Editing a nanobody against a pyridoxamine 5-phosphate oxidase-related protein

The target is the pyridoxamine 5-phosphate oxidase-related FMN-binding protein from a Deltaproteobacteria bacterium.

Target sequence: MKRECLTKAAVLAEKGAYLLVTTAASNGYPHVAPAARLRLSSNEERVAVDAWFCPGTLENLKENEKVDLVVWDSTLDEGYQLLGKCQGVEDLALLNGYDASLSEKAGLPEVERRIQIRIEKVIPFQRGSHTDQEEC

Starting nanobody, numbered sequentially along the chain: QVQLVESGGGLVQAGGSLRLSCAASGFTFKIMQMAWYRQAPGKEREWVAAIDSSGGNTKYADSVKGRFTISRDNAKNTVYLQMNSLKPEDTAVYYCYVRLDRGYWGQGTQVTVSA

The predicted pose of the binder on its target:
């Protein structure tokens, strides 16, 4: 996997491209959740995204660590699939001392989760090229 | 099924130490943040400590900072709470917690600190 393609995907996401997290159930059905703030780590293959309201994603990650991050900008006709494996899921509120027992009692909405992913493969795609099979 | 099983509680004199363990199963432990909570008699359950999936980032409630240490062993699917310099006010049932699609709690382990 070429670092330069991962960097291009991150730049595209920073410019406002759609960012989606795709996971799969054990039966093969995909689940998609919106995400934000694609971050590259100093580790060249690690990224993090922030996802809100993602219980289906977390249910899938119980048994299947594979993740596809989709970055897509229809105006630029530029897209990337970042294929990898989940390395960690952090509840940002809980790391800051948020009282989960109060949230559960009050029925408060989902909190934002940070999903860390080791990227194994980057597949660029575009409508104009009519292909999404070429690895970067 | 998600299971969290705490152990290591007991009776200890003030100033003493205990090490709690939480054995986890039924989910991919190594990717999940883990936490400890406690509940004293007649009080609300309160957060004690949290540790990220790698073990590299830890956070503590002010009341335990400097005395308690959370750690994990991802090969053993176990999270630990080392409790030093224990005080009578640390007396509580201690619970292991993970938030997946929802929150899951262990059965708890009693810690009693006598004066």
């Amino acid at each position: 996997m070429k670092r330069e393609c991962l960097t291009k995907a991150a730049v595209l996401a920073e410019k406002g491209a759609y960012l989606l997290v795709t996971t799969a159930a054990s039966n093969g059905y995909p689940h998609v959740a919106p995400a934000a703030r694609l971050r590259l780590s100093s580790n060249e293959e690690r990224v993090a995204v922030d996802a809100w309201f993602c219980p289906g994603t977390l249910e899938n990650l119980k048994e299947n660590e594979k993740v596809d991050l989709v970055v897509w900008d229809s105006t630029l006709d530029e897209g990337y699939q970042l294929l990898g494996k989940c390395q960690g899921v952090e509840d940002l509120a809980l790391l800051n001392g948020y009282d989960a027992s109060l949230s559960e009692k009050a029925g408060l909405p989902e909190v934002e989760r940070r999903i860390q992913i080791r990227i194994e493969k980057v597949i660029p795609f575009q409508r104009g090229s009519h292909t999404d099979q070429e690895e970067c | 099924q998600v299971q969290l099983v705490e152990s290591g509680g007991g009776l200890v004199q003030a100033g003493g130490s205990l090490r709690l363990s939480c054995a986890a199963s039924g989910f991919t432990f190594k990717i999940m943040q883990m936490a400890w909570y406690r509940q004293a008699p007649g009080k609300e359950r309160e957060w004690v400590a949290a540790i990220d999936s790698s073990g590299g980032n830890t956070k503590y409630a002010d009341s335990v900072k400097g005395r308690f240490t959370i750690s994990r062993d991802n090969a053993k699917n176990t999270v630990y709470l080392q409790m030093n310099s224990l005080k009578p006010e640390d007396t509580a049932v201690y619970y292991c917690y993970v938030r997946l699609d929802r929150g899951y709690w262990g059965q708890g382990t009693q810690v009693t600190v006598s004066a």

Every structure and binding outcome here is a computed prediction, with no affinity measurement behind it.

1. What does M32W, in CDR1, do to the starting design? It is expected to enhance affinity greatly, and this mutant becomes the reference, the design on which further edits are made and judged. Met32 rests against the target's Val89 alone, whereas Trp32 also reaches Leu58, Leu61 and Lys62 on a target helix. The broad indole ring probably fills a largely nonpolar space between helix and strand. Elsewhere, the binder's Tyr37 gains a hydrogen bond to the backbone of target Tyr98.

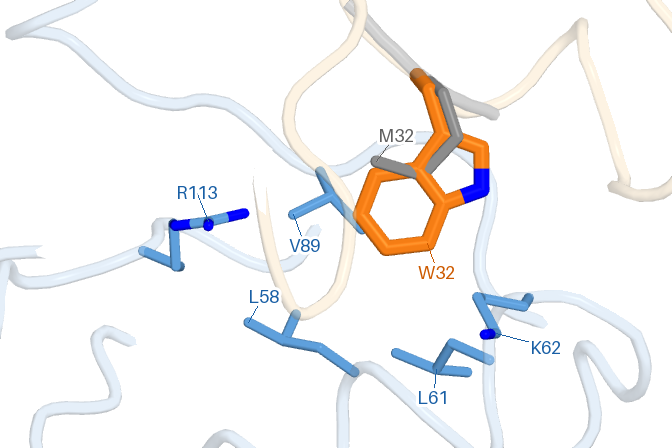
M32W, with the old side chain gray, the new one orange, and target residues Leu58, Leu61, Lys62, Val89 and Arg113 blue. Here and below, any dashes link polar atoms that lie close in one sampled model; the discussion ignores those that don't recur across predictions.

2. How does F27Q, also in CDR1, fare? The mutant ranks worse, so Phe27 stays. Phe27 only grazes the target's Lys62, and Gln27 makes similarly faint contact with Lys62 and Glu63. These small differences do not explain the decline.

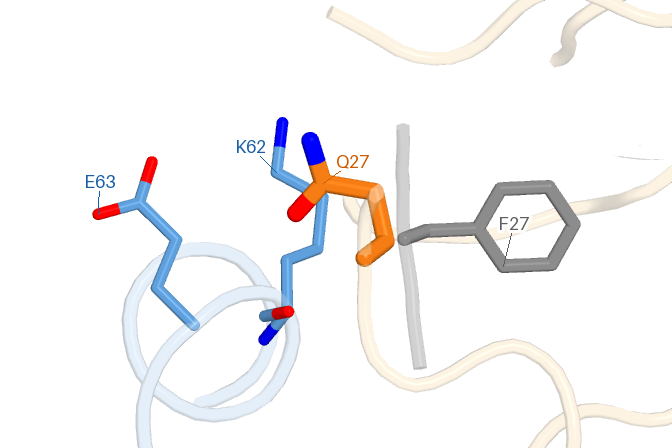
F27Q beside target Lys62 and Glu63.

3. What follows from R99V in CDR3? The edit is predicted to be harmful and is dropped. Arg99 forms a salt bridge with the target's Asp91, hydrogen-bonds to the Pro109 backbone and lies against Val111, while its own backbone bonds to Arg113. Val99 keeps only a glancing contact with Arg113. Arginine's reach and charge seem to outweigh any repulsion from that positively charged target neighbour.

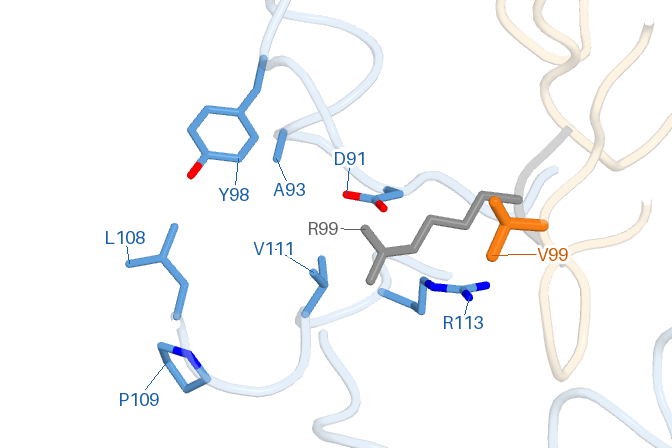
R99V among target residues including Asp91, Pro109, Val111 and Arg113.

4. How does W32F compare with the reference? It is inferior by the score, and Trp32 is retained. Phenylalanine still meets the target's Leu61, Lys62 and Val89 but no longer Leu58. This suggests that the size of the ring matters, with tryptophan covering more of the patch.

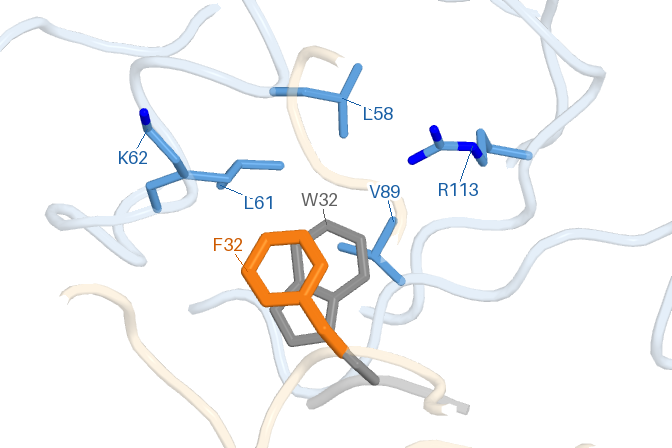
W32F with target Leu58, Leu61, Lys62, Val89 and Arg113.

5. What is the effect of I31K in CDR1? A large reduction in affinity is expected, and the edit is discarded. Ile31 sits against Cys86 and Gln87 on a target strand and makes a backbone-to-backbone hydrogen bond with Val89. The mutant cannot be placed reliably on the target, so its contacts are unknown. A flexible, charged side chain may unsettle this pairing of backbones.

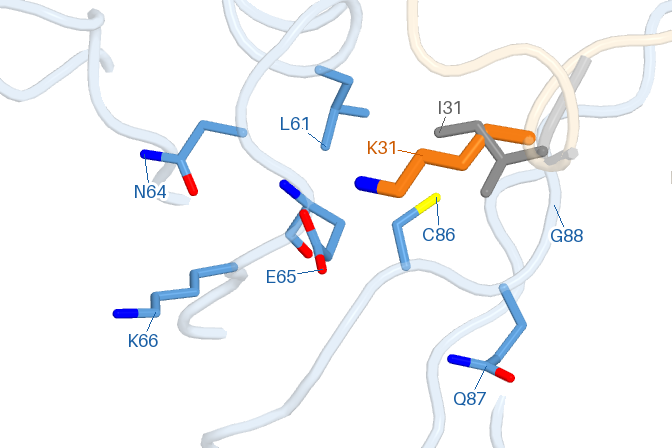
I31K laid onto the reference pose, near target Glu65, Cys86, Gln87 and Gly88.

6. What happens when Q33N shortens a CDR1 side chain by one carbon? The mutant ranks better and becomes the reference. Like Gln33, Asn33 hydrogen-bonds to the backbone of the target's Asp91 and touches Asp91 and Leu95, though contact with Glu90 lapses. The binder's Ile31 now meets target Val89, and its Tyr37 meets Leu94. The shorter amide may let the neighbouring surfaces settle closer together.

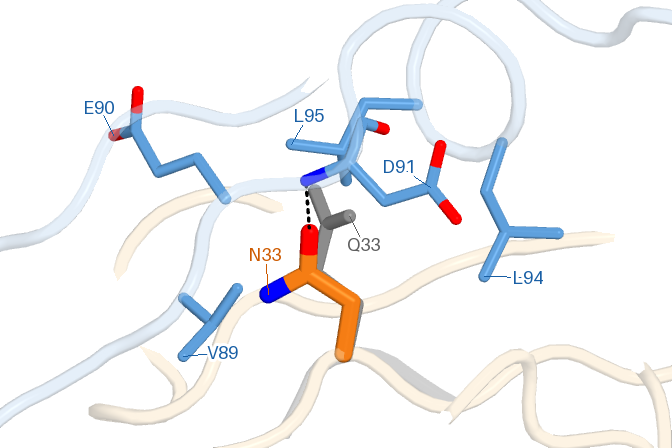
Q33N with target Val89, Glu90, Asp91, Leu94 and Leu95.

7. Where does I31S leave the design? It ranks far worse, and Ile31 stays. In the reference, isoleucine covers the target's Cys86, Gln87 and Val89 and pairs with the Val89 backbone. With serine, no dependable bound arrangement emerges. Since a small polar residue and a long charged one both do badly, the position probably needs nonpolar bulk.

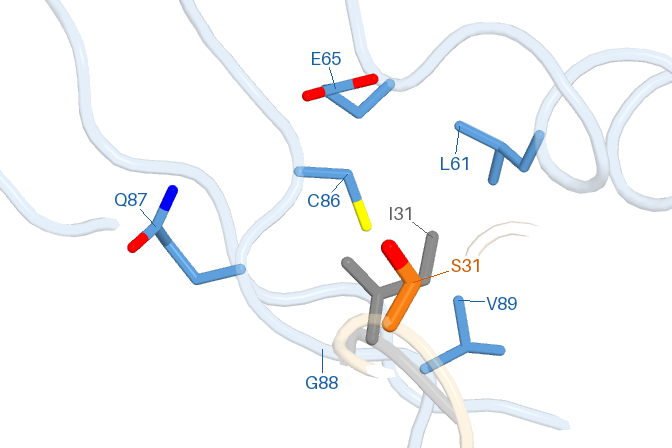
I31S laid onto the reference pose, near target Cys86, Gln87, Gly88 and Val89.

8. What comes of L100D in CDR3? The edit is predicted to be harmless but brings no clear gain, so it is not carried forward. Either residue leans on the target's Lys62 and bonds through its backbone to Arg113, which may explain the tolerance. Other changes may offset each other: the binder's Asn33 and Ser53 gain hydrogen bonds to target Glu90, while its Thr28 loses bonds to Leu61 and Lys62.

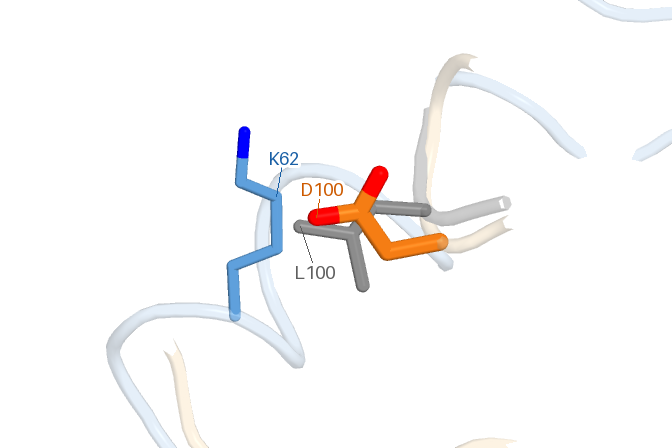
L100D beside target Lys62.

9. How does the neighbouring edit, D101S, turn out? This mutant is superior by the score and takes over as the reference. Asp101 has a salt bridge with the target's Lys62 but also lies near the negatively charged Glu59. The binder's new Ser101 gives up the bridge, hydrogen-bonds to Glu59 and touches Pro55. Replacing a repulsion with a hydrogen bond plausibly repays that loss. The binder's Asn33 and Ser53 also gain bonds to target Glu90.

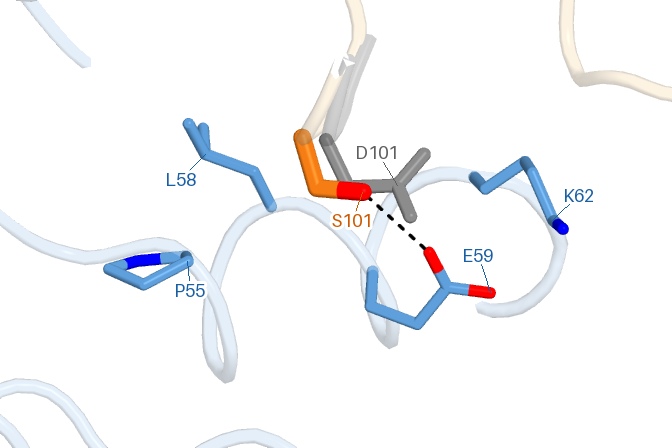
D101S with target Pro55, Leu58, Glu59 and Lys62.

10. What does S101G do at the same binder position? It is expected to reduce affinity, so serine remains. Glycine loses the bond to the target's Glu59 and the contact with Pro55, merely brushing Leu58 and Arg113. The backbone bond from binder Leu100 to target Arg113 also disappears. Serine thus appears to offer more than neutrality: its hydroxyl has a partner, and it may keep the loop steadier.

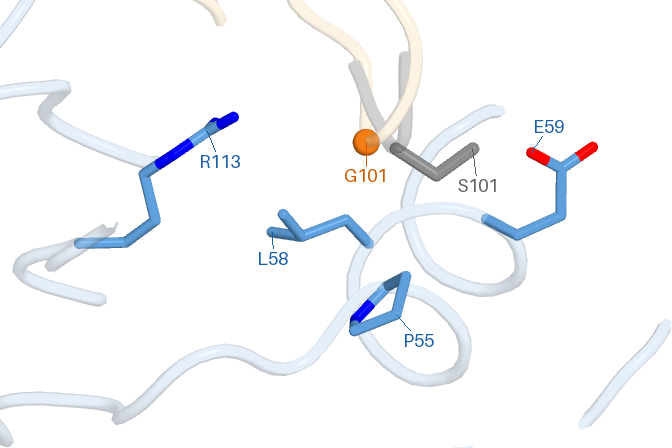
S101G with target Pro55, Leu58, Glu59 and Arg113.

11. How does the design respond to N33F? The edit is predicted to be very harmful and is set aside. Phe33 touches the target's Glu90, Asp91, Leu94 and Leu95 and pairs with the Val89 backbone, but it lacks asparagine's hydrogen bonds to Glu90 and Asp91. The binder's Ile31 also loses its packing against target Gly88 and Val89. As asparagine outranks glutamine too, a compact polar group seems to fit best.

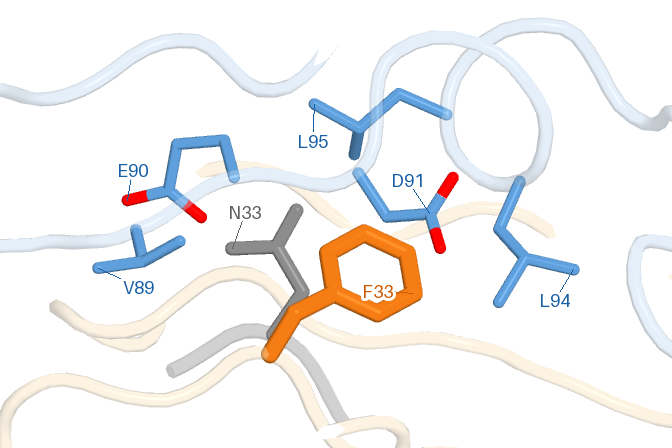
N33F with target Val89, Glu90, Asp91, Leu94 and Leu95.

12. What does R99V do now that the reference carries Asn33 and Ser101? Here it ranks far worse, and Arg99 is kept. Valine touches only the target's Leu108, giving up the Asp91 salt bridge, the contacts with Tyr98 and Val111, and the backbone bond to Arg113. The binder's Ile31 and Asn33 lose contacts as well, suggesting that Arg99 helps to seat CDR1.

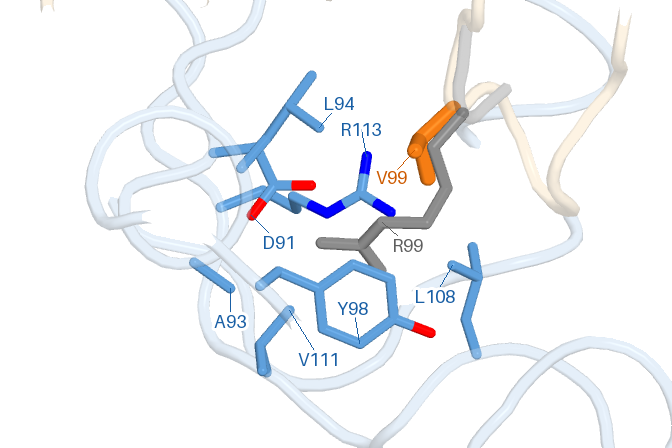
R99V among target residues including Asp91, Tyr98, Leu108, Val111 and Arg113.

13. What is the result of I51W in CDR2? The mutant is greatly inferior by the score and is not kept. Both residues only skim the target's Leu95, so direct contact does not explain the result. However, binder Ile31 loses its packing against target Val89, and binder Asn33 loses its hold on Glu90. The large ring may distort the nanobody locally and shift CDR1.

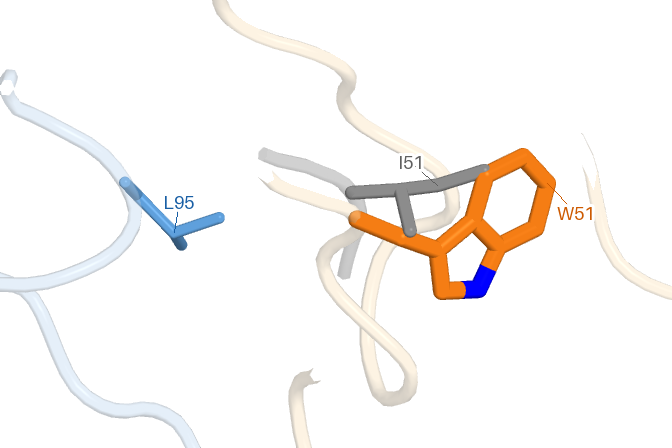
I51W beside target Leu95.

14. How does W32E affect the design? Affinity is expected to fall sharply, and Trp32 stays. Tryptophan spans the target's Leu58, Leu61, Lys62 and Val89, whereas the glutamate mutant yields no trustworthy model of the complex. Although Lys62 could in principle partner an acid, losing the ring and placing a charge among leucines and valine is probably too costly.

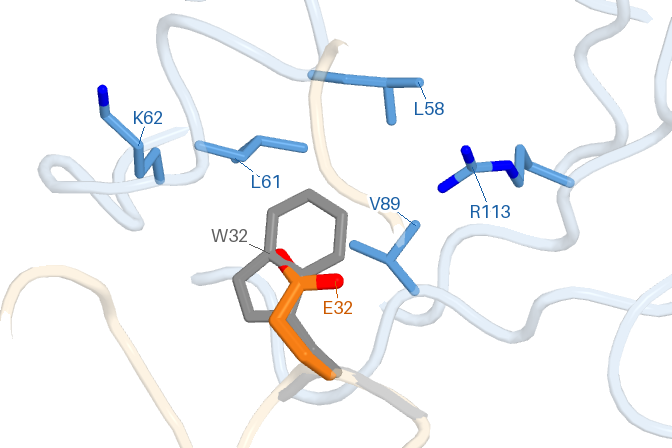
W32E laid onto the reference pose, with target Leu58, Leu61, Lys62, Val89 and Arg113.

15. What happens with Y97N in CDR3? It ranks worse, leaving the reference unchanged. Tyr97 rests on the target's Leu94 and Ala100, while Asn97 makes no lasting contact. Nearby contacts rearrange, with the binder's Tyr37 leaving target Leu94 and its Ala50 leaving Leu95. Asparagine is probably too short and polar for this hydrophobic surface.

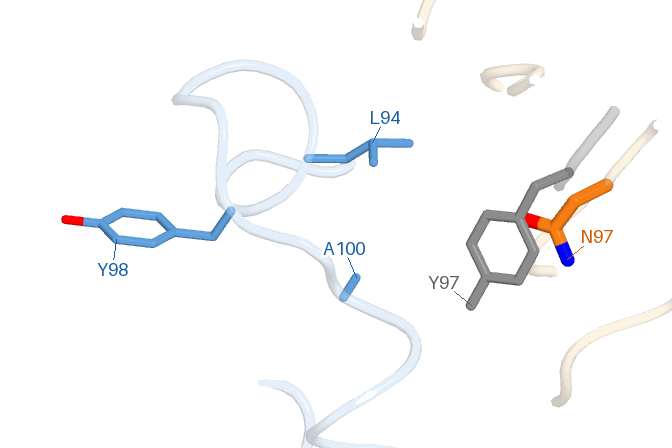
Y97N with target Leu94, Tyr98 and Ala100.

16. How does D52M in CDR2 fare? The edit is predicted to be strongly harmful, so Asp52 remains. Both residues touch the target's Leu95, and methionine removes a negative charge close to Glu90, which might look useful. Yet binder Asn33 loses its bond to the target's Asp91 backbone, and binder Ile31 its packing against Val89. The longer side chain may disturb CDR1 enough to outweigh any electrostatic relief.

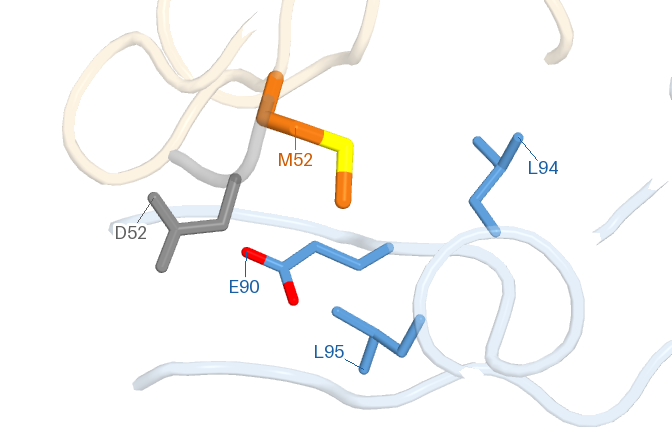
D52M with target Glu90, Leu94 and Leu95.

17. What does K59G, also in CDR2, change? The mutant ranks about level with the reference and is not adopted. Lys59 lies against the target's Leu95, which glycine hardly reaches. The binder's Asn33 also loses contact with Leu95, but its framework residue Trp47 picks up target Leu95 and Asn96, perhaps in compensation.

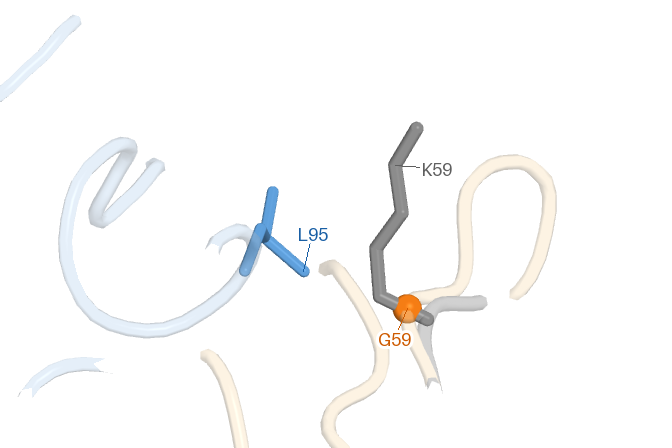
K59G beside target Leu95.

The best design overall carries M32W, Q33N and D101S. It ranks far better than the starting nanobody, and its interface is predicted with confidence.

Final sequence: QVQLVESGGGLVQAGGSLRLSCAASGFTFKIWNMAWYRQAPGKEREWVAAIDSSGGNTKYADSVKGRFTISRDNAKNTVYLQMNSLKPEDTAVYYCYVRLSRGYWGQGTQVTVSA

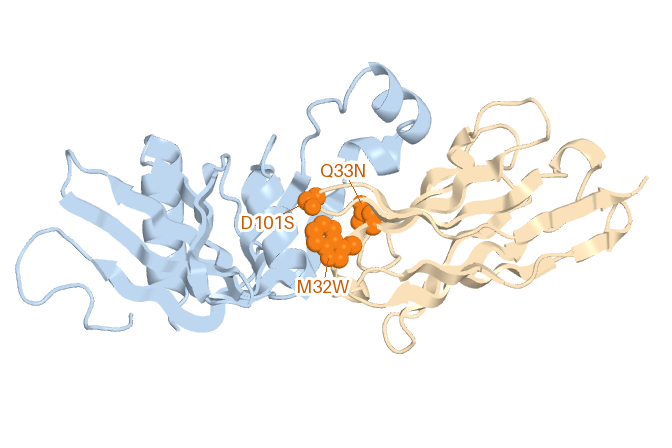
The whole final complex, with the target pale blue, the binder pale orange and the side chains that differ from the start as orange spheres.

For this target, the predictions favor a binder anchored by CDR1 along the strand from Cys86 to Asp91. Binder position 31 prefers nonpolar isoleucine, with its backbone paired to target Val89. Position 32 does best with tryptophan, large enough to reach from Val89 to Leu58 on the helix. Position 33 suits a short amide that bonds to target Glu90 and the Asp91 backbone.

In CDR3, the predictions favor tyrosine at 97 against target Leu94 and Ala100, arginine at 99 to pair with Asp91, and a small, neutral hydrogen-bonding residue at 101 facing Glu59. The framework's Tyr37 and Trp47 extend the modelled interface around target Leu94. Binder positions 59 and 100 each tolerate the one substitution tried.

The changes to avoid are charged or small polar residues at binder position 31, an acid or a smaller side chain at 32, an aromatic ring at 33, short replacements at 97 and 99, and aspartate or glycine at 101. Phe27, Ile51 and Asp52 are also better kept despite their modest direct contacts. Larger residues at 51 and 52 come with lost CDR1 contacts, so an edit there should be judged by its predicted effect on that loop as well as by what it touches.